Antibody Fv variants against D-alanyl carrier protein

A glutamate stands out in this site, a negative charge in the middle of a helix rich in leucine and isoleucine. It belongs to the target, D-alanyl carrier protein, and the binder is an antibody Fv. All structures here come from modelling, and every effect on binding is a prediction drawn from them, with nothing measured.

Target sequence: MKEKVLEIFIEVTGNDEISEDLDLNLFDAGLLDSLAIIEVLLQLEEKLGIKLQPTDLEREDMSTVNKLTAFLENRK

Starting design: VH: EVQLVQSGAEVKKPGSSVKVSCKASGYSFSLQLFSWVRQAPGQGLEWMGEIFQYLGFLYYAQKFQGRVTITADESTSTAYMELSSLRSEDTAVYYCARLLVSTRAANYWGQGTLVTVSS VL: NFMLTQPHSVSESPGKTVTISCTRSSGSIGSNPVQWYQQRPGSAPTTVIYRNSKRPSGVPDRFSGSIDSSSNSASLTISGLKTEDEADYYCQSYDSSVNAVVFGGGTKLTVL

Predicted starting complex, target first:
């Protein structure tokens, strides 16, 4: 799960350095914004088969690799 | 896998309209940004417009403003492009593409629909 | 409203390196990400570079992209040219001031 979430965030942000700190807050770092959220959700469906609407989570649920991973694992 | 399947080739008379469909496979349709691009024989790519239902984006290239109508039907997962008042110079292959919302990079293309306008 | 200008054609021998330019007419090339597409005859385009310099999965690393603020241009560089690289190439960006996708005019690459 975590490796796939990392791959998605790297692809959406274009930033490989995310792998160096899985607790980096991606919104505070300016790597994610409102449009990037939409792309993350779409890639979760395309790559993992996980269907989420933007209203299914808060920004804090996806602000780091570790937080989104935990959110997805608890949802199953 | 994203797959964009377009309607078949059409032959049209000048002054008529054409409506091309683009069916998107199996993903959250309203979260996808669809763009329409045409290519006349031997010519380059020409952007026509885009639709993104989730945020309500609907934009047209100025050249086609007033002649093009882009719509989408979530219930059938299909985007449409209608071009009216056809002329012979509208003969082209019409592509739908899914673009990344943040960059407008096209990551998937339909197979293209040839529209021939002749008398 | 900006335009993207590409050379009409370029040619080079197999094994060599070619660079295709894409010059932005107004505003900074760095203001909006630049993409590059490859199109072989009779086929839909495919993406070879996005976000100025990133390669999609499956695109060989001999394809590279860059931007240069001093010439206000983007470049697609293809090293180790193969005959299969013979295609039309388009740069593309987005003009957020008018909400429009902008394509370059295209470049025909011939590998001789």
């Amino acid at each position: 799960m975590k490796e796939k979430v990392l791959e998605i965030f790297i692809e959406v942000t274009g930033n490989d350095e995310i792998s160096e700190d899985l607790d980096l807050n991606l919104f505070d770092a300016g790597l994610l914004d409102s449009l990037a959220i939409i792309e993350v959700l779409l890639q979760l469906e395309e790559k993992l088969g996980i269907k989420l609407q933007p209203t299914d989570l808060e920004r804090e649920d996806m602000s780091t690799v570790n937080k989104l991973t935990a959110f997805l694992e608890n949802r199953k | 896998e994203v797959q964009l399947v377009q309607s078949g080739a059409e032959v049209k008379k000048p002054g008529s309209s054409v409506k091309v469909s683009c069916k998107a496979s199996g993903y959250s349709f309203s979260l996808q940004l669809f763009s329409w691009v045409r290519q006349a024989p031997g010519q380059g790519l020409e952007w026509m417009g885009e639709i993104f239902q989730y945020l309500g984006f609907l934009y047209y290239a100025q050249k086609f403003q007033g002649r093009v109508t882009i719509t989408a039907d979530e219930s059938t997962s299909t985007a449409y492009m209608e071009l009216s008042s056809l002329r012979s110079e509208d003969t082209a292959v019409y592509y739908c593409a899914r673009l990344l919302v943040s960059t407008r990079a096209a990551n998937y293309w339909g197979q293209g629909t040839l529209v021939t306008v002749s008398s | 409203n900006f335009m993207l200008t590409q050379p009409h054609s370029v040619s080079e021998s197999p094994g060599k390196t070619v660079t295709i330019s894409c010059t932005r007419s107004s505003g900074s090339i760095g203001s909006n990400p630049v993409q590059w597409y490859q199109q072989r005859p009779g086929s839909a385009p495919t993406t070879v570079i996005y976000r100025n310099s990133k390669r999609p999965s499956g695109v060989p690393d001999r394809f590279s992209g860059s931007i240069d603020s001093s010439s206000n241009s983007a470049s697609l560089t293809i090293s180790g040219l193969k005959t299969e690289d013979e295609a039309d190439y388009y740069c593309q960006s987005y003009d957020s001031s008018v909400n429009a996708v902008v394509f370059g005019g295209g470049t025909k690459l011939t590998v001789l």

Numbering is sequential along each chain, with no antibody scheme applied, and binder residues are marked heavy or light. Each variant is built on and compared with the current lead, initially the starting design.

The first variant combines heavy p.Tyr54Asn in CDR-H2 with heavy p.Arg98Pro in CDR-H3. The tyrosine rests on target Ile38 and Pro54, while the arginine forms salt bridges with target Glu39 and Glu46 and touches Leu42. The pair underperforms in silico, and no reliable pose emerges. Lost ring packing, lost charge pairing or a proline-distorted loop could each be responsible.

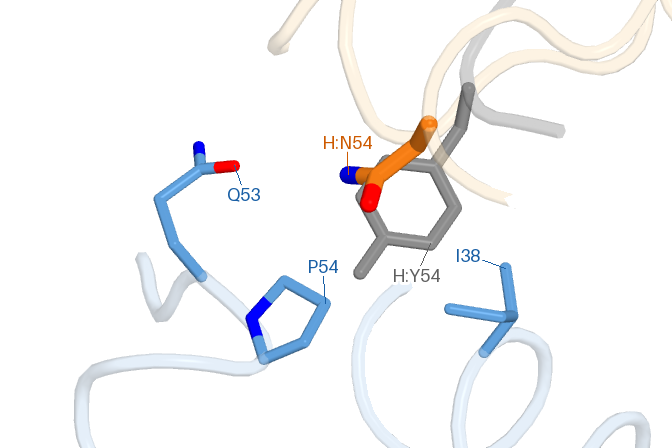
Heavy p.Tyr54Asn is shown with the old side chain gray, the new one orange, and target Ile38, Gln53 and Pro54 blue. Here and below, any dashes link polar atoms that lie close in one sampled model; the discussion ignores those that don't recur across predictions.

Heavy p.Ser28Asp in CDR-H1 comes with light p.Tyr50Met in the framework. The serine hydrogen-bonds to target Glu45 through both backbone and side chain, and the tyrosine grazes target Glu11. This variant underperforms by a wide margin in silico. Its placement is uncertain, but repulsion between the aspartate and target Glu45 may contribute.

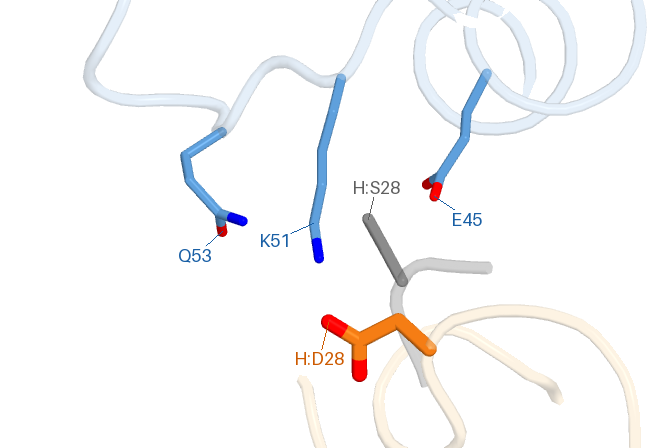
Heavy p.Ser28Asp appears with target Glu45, Lys51 and Gln53.

Heavy p.Tyr27His and p.Ser28Glu replace a ring lying against target Glu45 and Glu46, along with the serine bonded to Glu45. In silico, the combination underperforms the current lead. With no dependable pose, both the smaller ring and the added acid remain plausible causes.

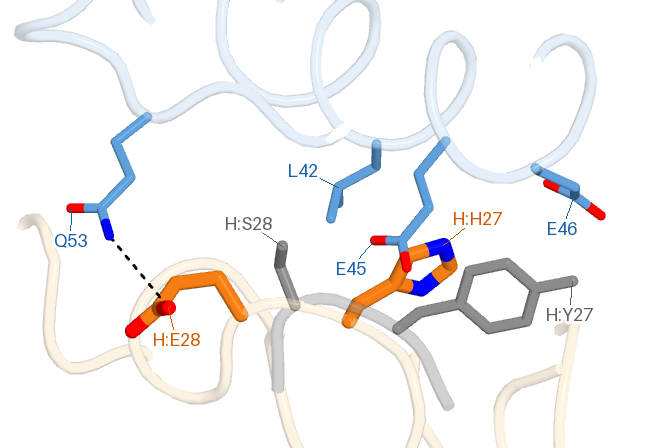
Heavy p.Tyr27His and p.Ser28Glu are drawn with target Leu42, Glu45, Glu46 and Gln53.

In CDR-H2, heavy p.Phe52Leu exchanges a ring that leans on target Ile38 for a smaller aliphatic side chain. It outperforms the start by a large margin in silico and becomes the current lead. The leucine only brushes Ile38, but contacts shift elsewhere. The heavy Val101 backbone gains a hydrogen bond to target Glu39, and light Arg51 gains one to the target Glu11 backbone. Heavy Val2 leaves target Glu46, heavy Arg98 loses its bridge to target Glu39, and light Lys54 loses its bond to target Gly14. Less bulk may let the Fv settle differently.

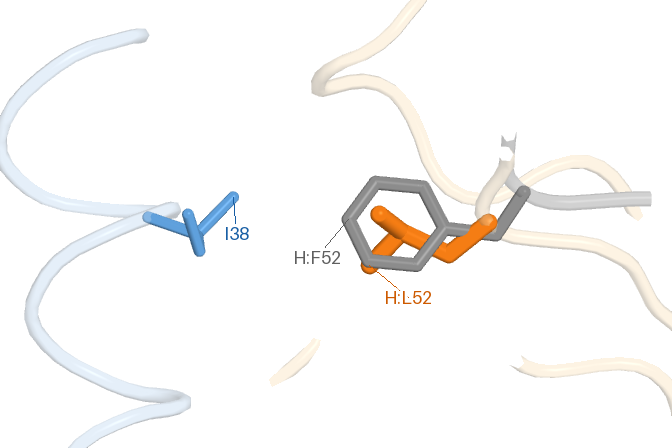
Heavy p.Phe52Leu is shown beside target Ile38.

Heavy p.Leu31Asp alters a CDR-H1 leucine nestled among target Ile38, Leu42 and Pro54. The swap underperforms heavily in silico and yields no trustworthy pose. A carboxylate probably pays a high price for shedding water against this nonpolar patch.

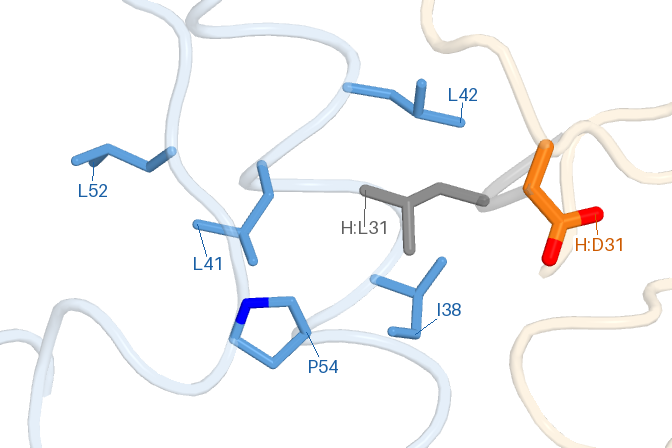
Heavy p.Leu31Asp is laid onto the earlier design's pose, with target Ile38, Leu42 and Pro54.

Heavy p.Tyr27His, now alone, replaces the ring against target Glu45 and Glu46. The result underperforms in silico. Histidine keeps only a faint contact with Glu45, suggesting that it covers the glutamate side chains less well than tyrosine.

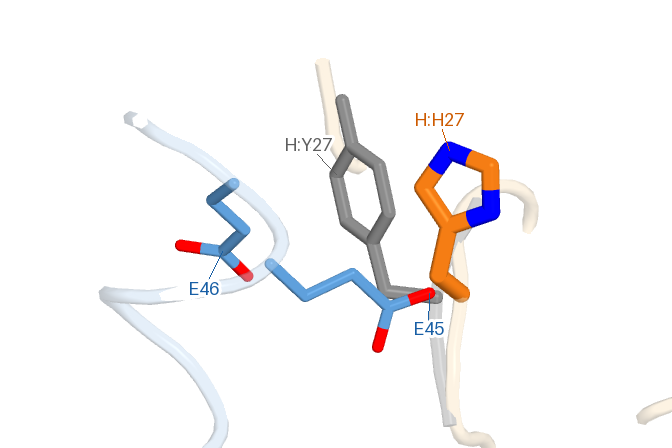
Heavy p.Tyr27His appears with target Glu45 and Glu46.

Heavy p.Val101Pro changes a CDR-H3 valine that touches target Leu35 and bonds through its backbone to target Glu39. This variant outperforms the current lead in silico and takes its place. Proline gives up the hydrogen bond but lies against both Leu35 and Glu39. Its ring may hold the loop in a shape that suits the helix.

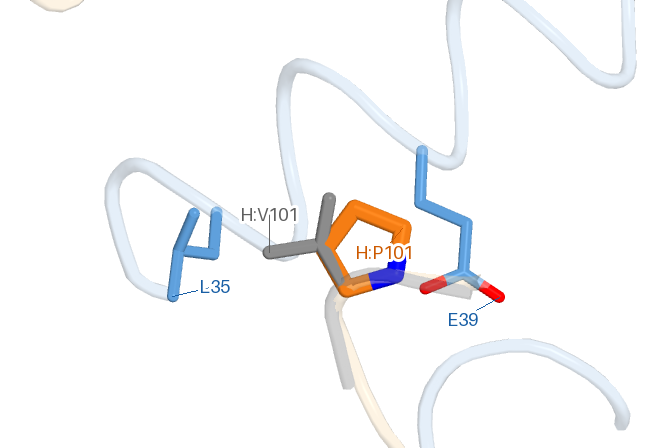
Heavy p.Val101Pro is drawn with target Leu35 and Glu39.

Heavy p.Pro101Leu puts a longer, flexible side chain where proline meets target Leu35 and Glu39. In silico it underperforms by a long way. Leucine restores the backbone bond to Glu39 but contacts target Ile38 instead of Leu35, which also loses touch with heavy Leu55. Loop shape and coverage of Leu35 seem to matter more than that bond.

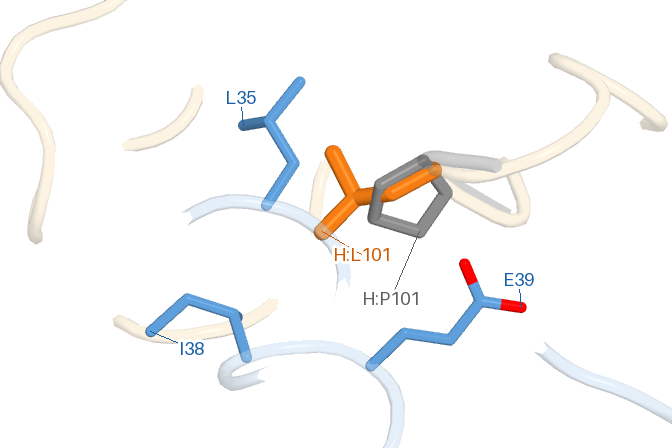
Heavy p.Pro101Leu is shown with target Leu35, Ile38 and Glu39.

Heavy p.Ser28Thr and p.Ser102Leu replace serines whose backbones and hydroxyls bond to target Glu45 and Glu39, respectively. Together they underperform in silico. Threonine preserves the bonds to Glu45, while leucine keeps the backbone bond and spreads over target Val12, Leu35, Ala36 and Glu39. Heavy Gln32 loses target Leu42. These contacts do not clearly explain the result or single out either swap.

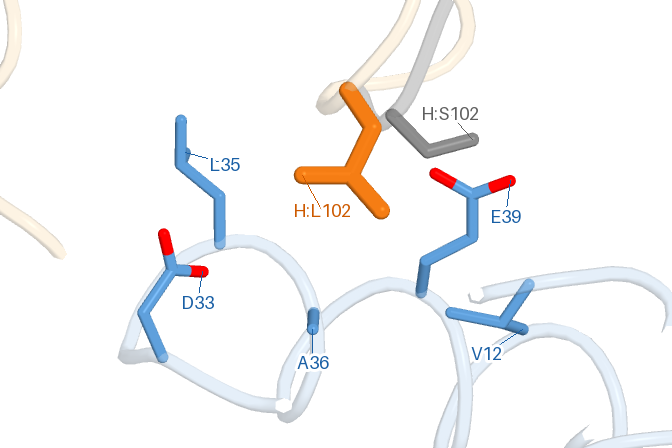
Heavy p.Ser102Leu appears with target Val12, Leu35, Ala36 and Glu39.

Heavy p.Tyr27Phe and p.Ser28Ala remove the hydroxyls from the tyrosine on target Glu45 and Glu46 and the serine bonded to Glu45. The variant underperforms the current lead in silico. Phenylalanine contacts target Glu45 and Lys51, and alanine merely skims target Gln53. The missing hydrogen bonds are a likely cost, though the ring change may also count.

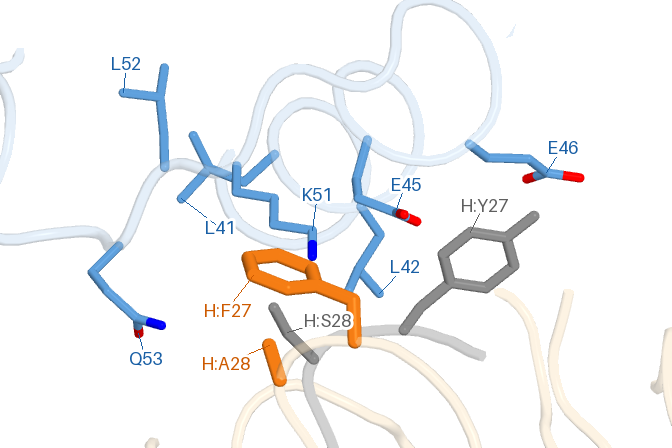
Heavy p.Tyr27Phe and p.Ser28Ala are drawn with target Glu45, Glu46, Lys51 and Gln53.

Heavy p.Ser28Arg offers target Glu45 a positive charge in place of the serine's hydrogen bonds. It underperforms sharply in silico. Arginine forms a salt bridge with Glu45 and bonds to the target Leu52 backbone, but heavy Tyr27, Tyr54 and Leu100 lose their packing with target Glu46, Ile38 and Glu39, respectively. Accommodating the long side chain apparently disturbs the wider interface.

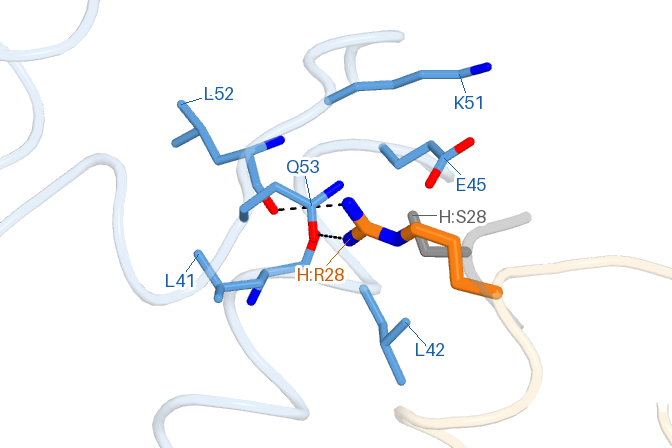
Heavy p.Ser28Arg is shown with target Glu45, Lys51, Leu52 and Gln53.

Heavy p.Leu52Gln makes a polar residue of the leucine that, in the current lead, rests on target Ile38. The swap underperforms in silico. Glutamine hardly reaches Ile38, and heavy Gln32 parts from target Leu42. An amide is probably a poorer match for this hydrocarbon surface.

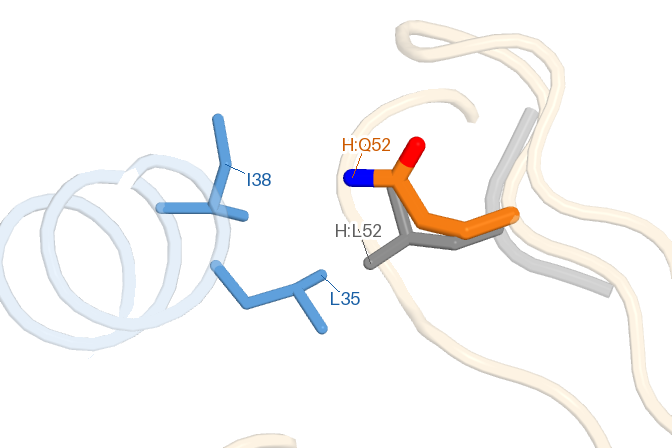
Heavy p.Leu52Gln appears with target Leu35 and Ile38.

Heavy p.Leu31Glu introduces a longer acid than aspartate where leucine contacts target Ile38 and Pro54. In silico, this variant greatly underperforms. Glutamate retains only Ile38, and the two acid swaps together suggest that the patch tolerates negative charge poorly.

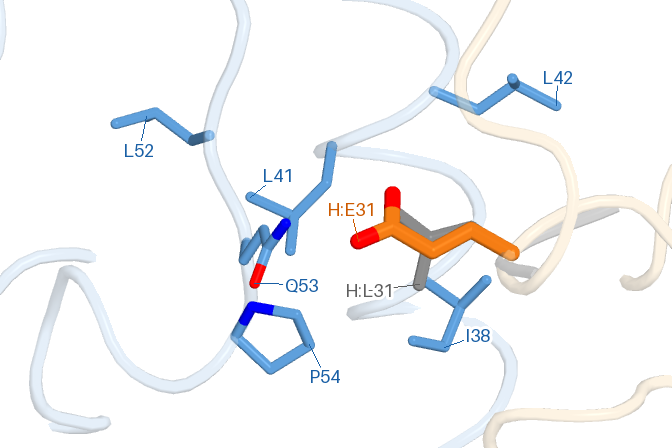
Heavy p.Leu31Glu is drawn with target Ile38, Leu41, Leu42 and Pro54.

Heavy p.Ser28Phe and p.Gln32Gly enlarge the residue bonded to target Glu45 and remove the side chain touching target Leu42. The pair underperforms severely in silico. Phenylalanine lies across target Glu45, Lys51, Leu52 and Gln53 without the serine's bonds, glycine makes no lasting contact, and heavy Tyr27 trades target Glu46 for Lys51. The new packing seemingly cannot offset the losses, although the swaps cannot be judged separately.

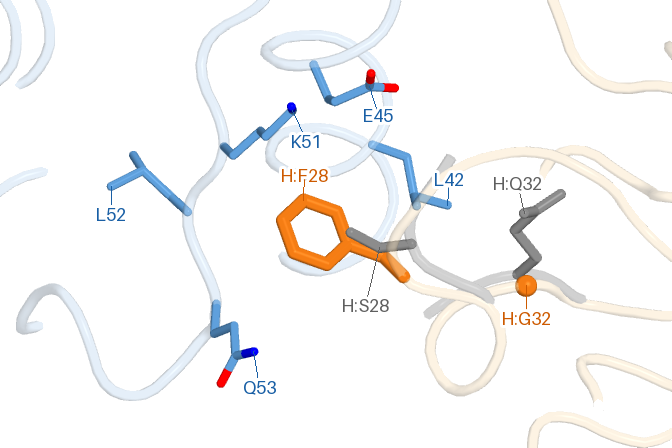
Heavy p.Ser28Phe and p.Gln32Gly are shown with target Leu42, Glu45, Lys51, Leu52 and Gln53.

Heavy p.Phe57Leu and p.Ser102Val replace a CDR-H2 ring on target Leu35 and the CDR-H3 serine bonded to target Glu39. The combination outperforms in silico, and both swaps enter the current lead. Valine keeps the backbone bond and fits against target Leu35, Ala36 and Glu39. Heavy Leu57 only grazes Leu35, and heavy Leu55 loses it. Compact nonpolar coverage by valine may help, but so may removing the ring.

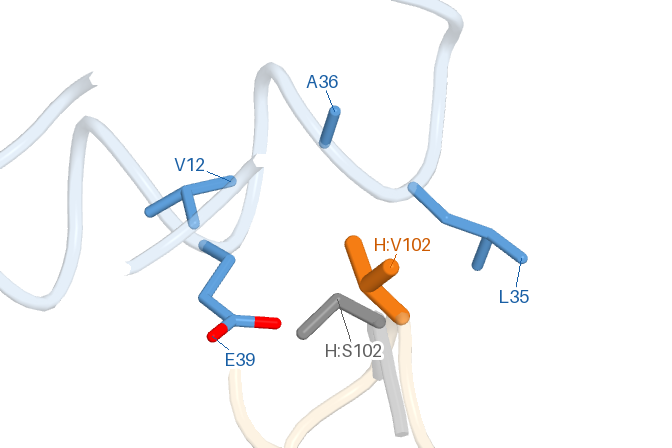
Heavy p.Ser102Val appears with target Val12, Leu35, Ala36 and Glu39.

Heavy p.Gln32Trp places a large indole where glutamine meets target Leu42. It underperforms the current lead in silico. Tryptophan scarcely contacts Leu42, heavy Ser28 loses its bonds to target Glu45, and heavy Tyr27 moves from target Glu46 to Lys51 and Gln53. The bulk probably displaces CDR-H1.

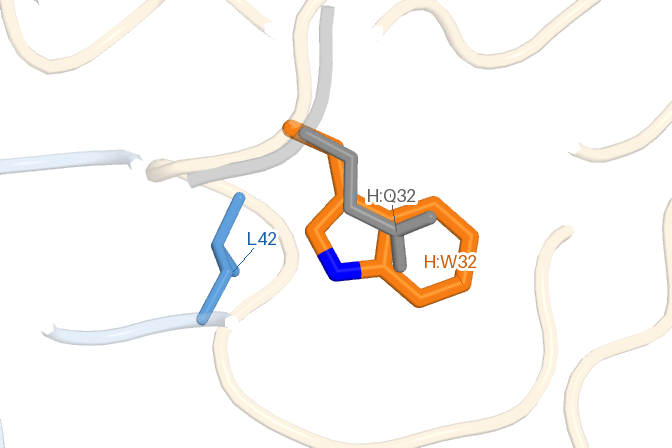
Heavy p.Gln32Trp is drawn beside target Leu42.

Heavy p.Leu55Ile moves the branch point of a CDR-H2 side chain touching target Ser34 and Ile38. The variant roughly ties in silico, so the current lead stays. Isoleucine keeps Ile38 and drops Ser34, which suggests that the latter contact adds little.

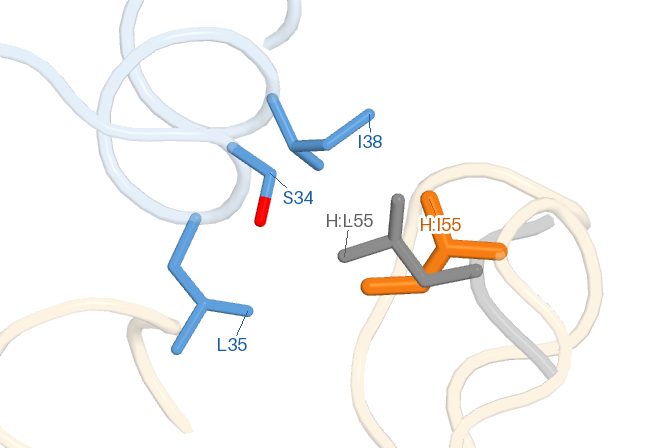
Heavy p.Leu55Ile is shown with target Ser34, Leu35 and Ile38.

The best design overall carries heavy p.Phe52Leu, p.Phe57Leu, p.Val101Pro and p.Ser102Val. It far outperforms the start in silico, and its interface is modelled with confidence.

Final design: VH: EVQLVQSGAEVKKPGSSVKVSCKASGYSFSLQLFSWVRQAPGQGLEWMGEILQYLGLLYYAQKFQGRVTITADESTSTAYMELSSLRSEDTAVYYCARLLPVTRAANYWGQGTLVTVSS VL: NFMLTQPHSVSESPGKTVTISCTRSSGSIGSNPVQWYQQRPGSAPTTVIYRNSKRPSGVPDRFSGSIDSSSNSASLTISGLKTEDEADYYCQSYDSSVNAVVFGGGTKLTVL

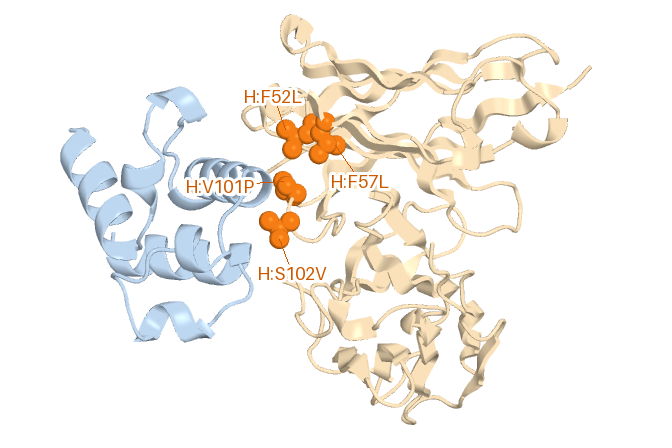
The whole final complex shows the target in pale blue, the binder in pale orange, and side chains that differ from the start as orange spheres.

Against this target, the predictions favor moderately sized nonpolar side chains over the hydrophobic helix face. Heavy Leu31 covers target Ile38, Leu42 and Pro54, supported by heavy Tyr54 and by leucine or isoleucine at heavy 55. At heavy 52, leucine is preferred to phenylalanine or glutamine. Around target Leu35 and Glu39, the favored arrangement is heavy Pro101 followed by Val102, whose backbone bonds to the glutamate, though that valine was assessed only alongside heavy Leu57.

At the acidic edges, the predictions favor heavy Tyr27 across target Glu45 and Glu46, a small hydrogen-bonding serine at heavy 28, and heavy Gln32 nearby on target Leu42. The final model also pairs heavy Arg98 with target Glu46, and light Tyr50 and Arg51 with target Glu11, although no variant isolates these contacts. The changes to avoid, by the same predictions, are acids at heavy 31, charge or bulk at heavy 28, histidine at heavy 27, tryptophan at heavy 32 and leucine at heavy 101.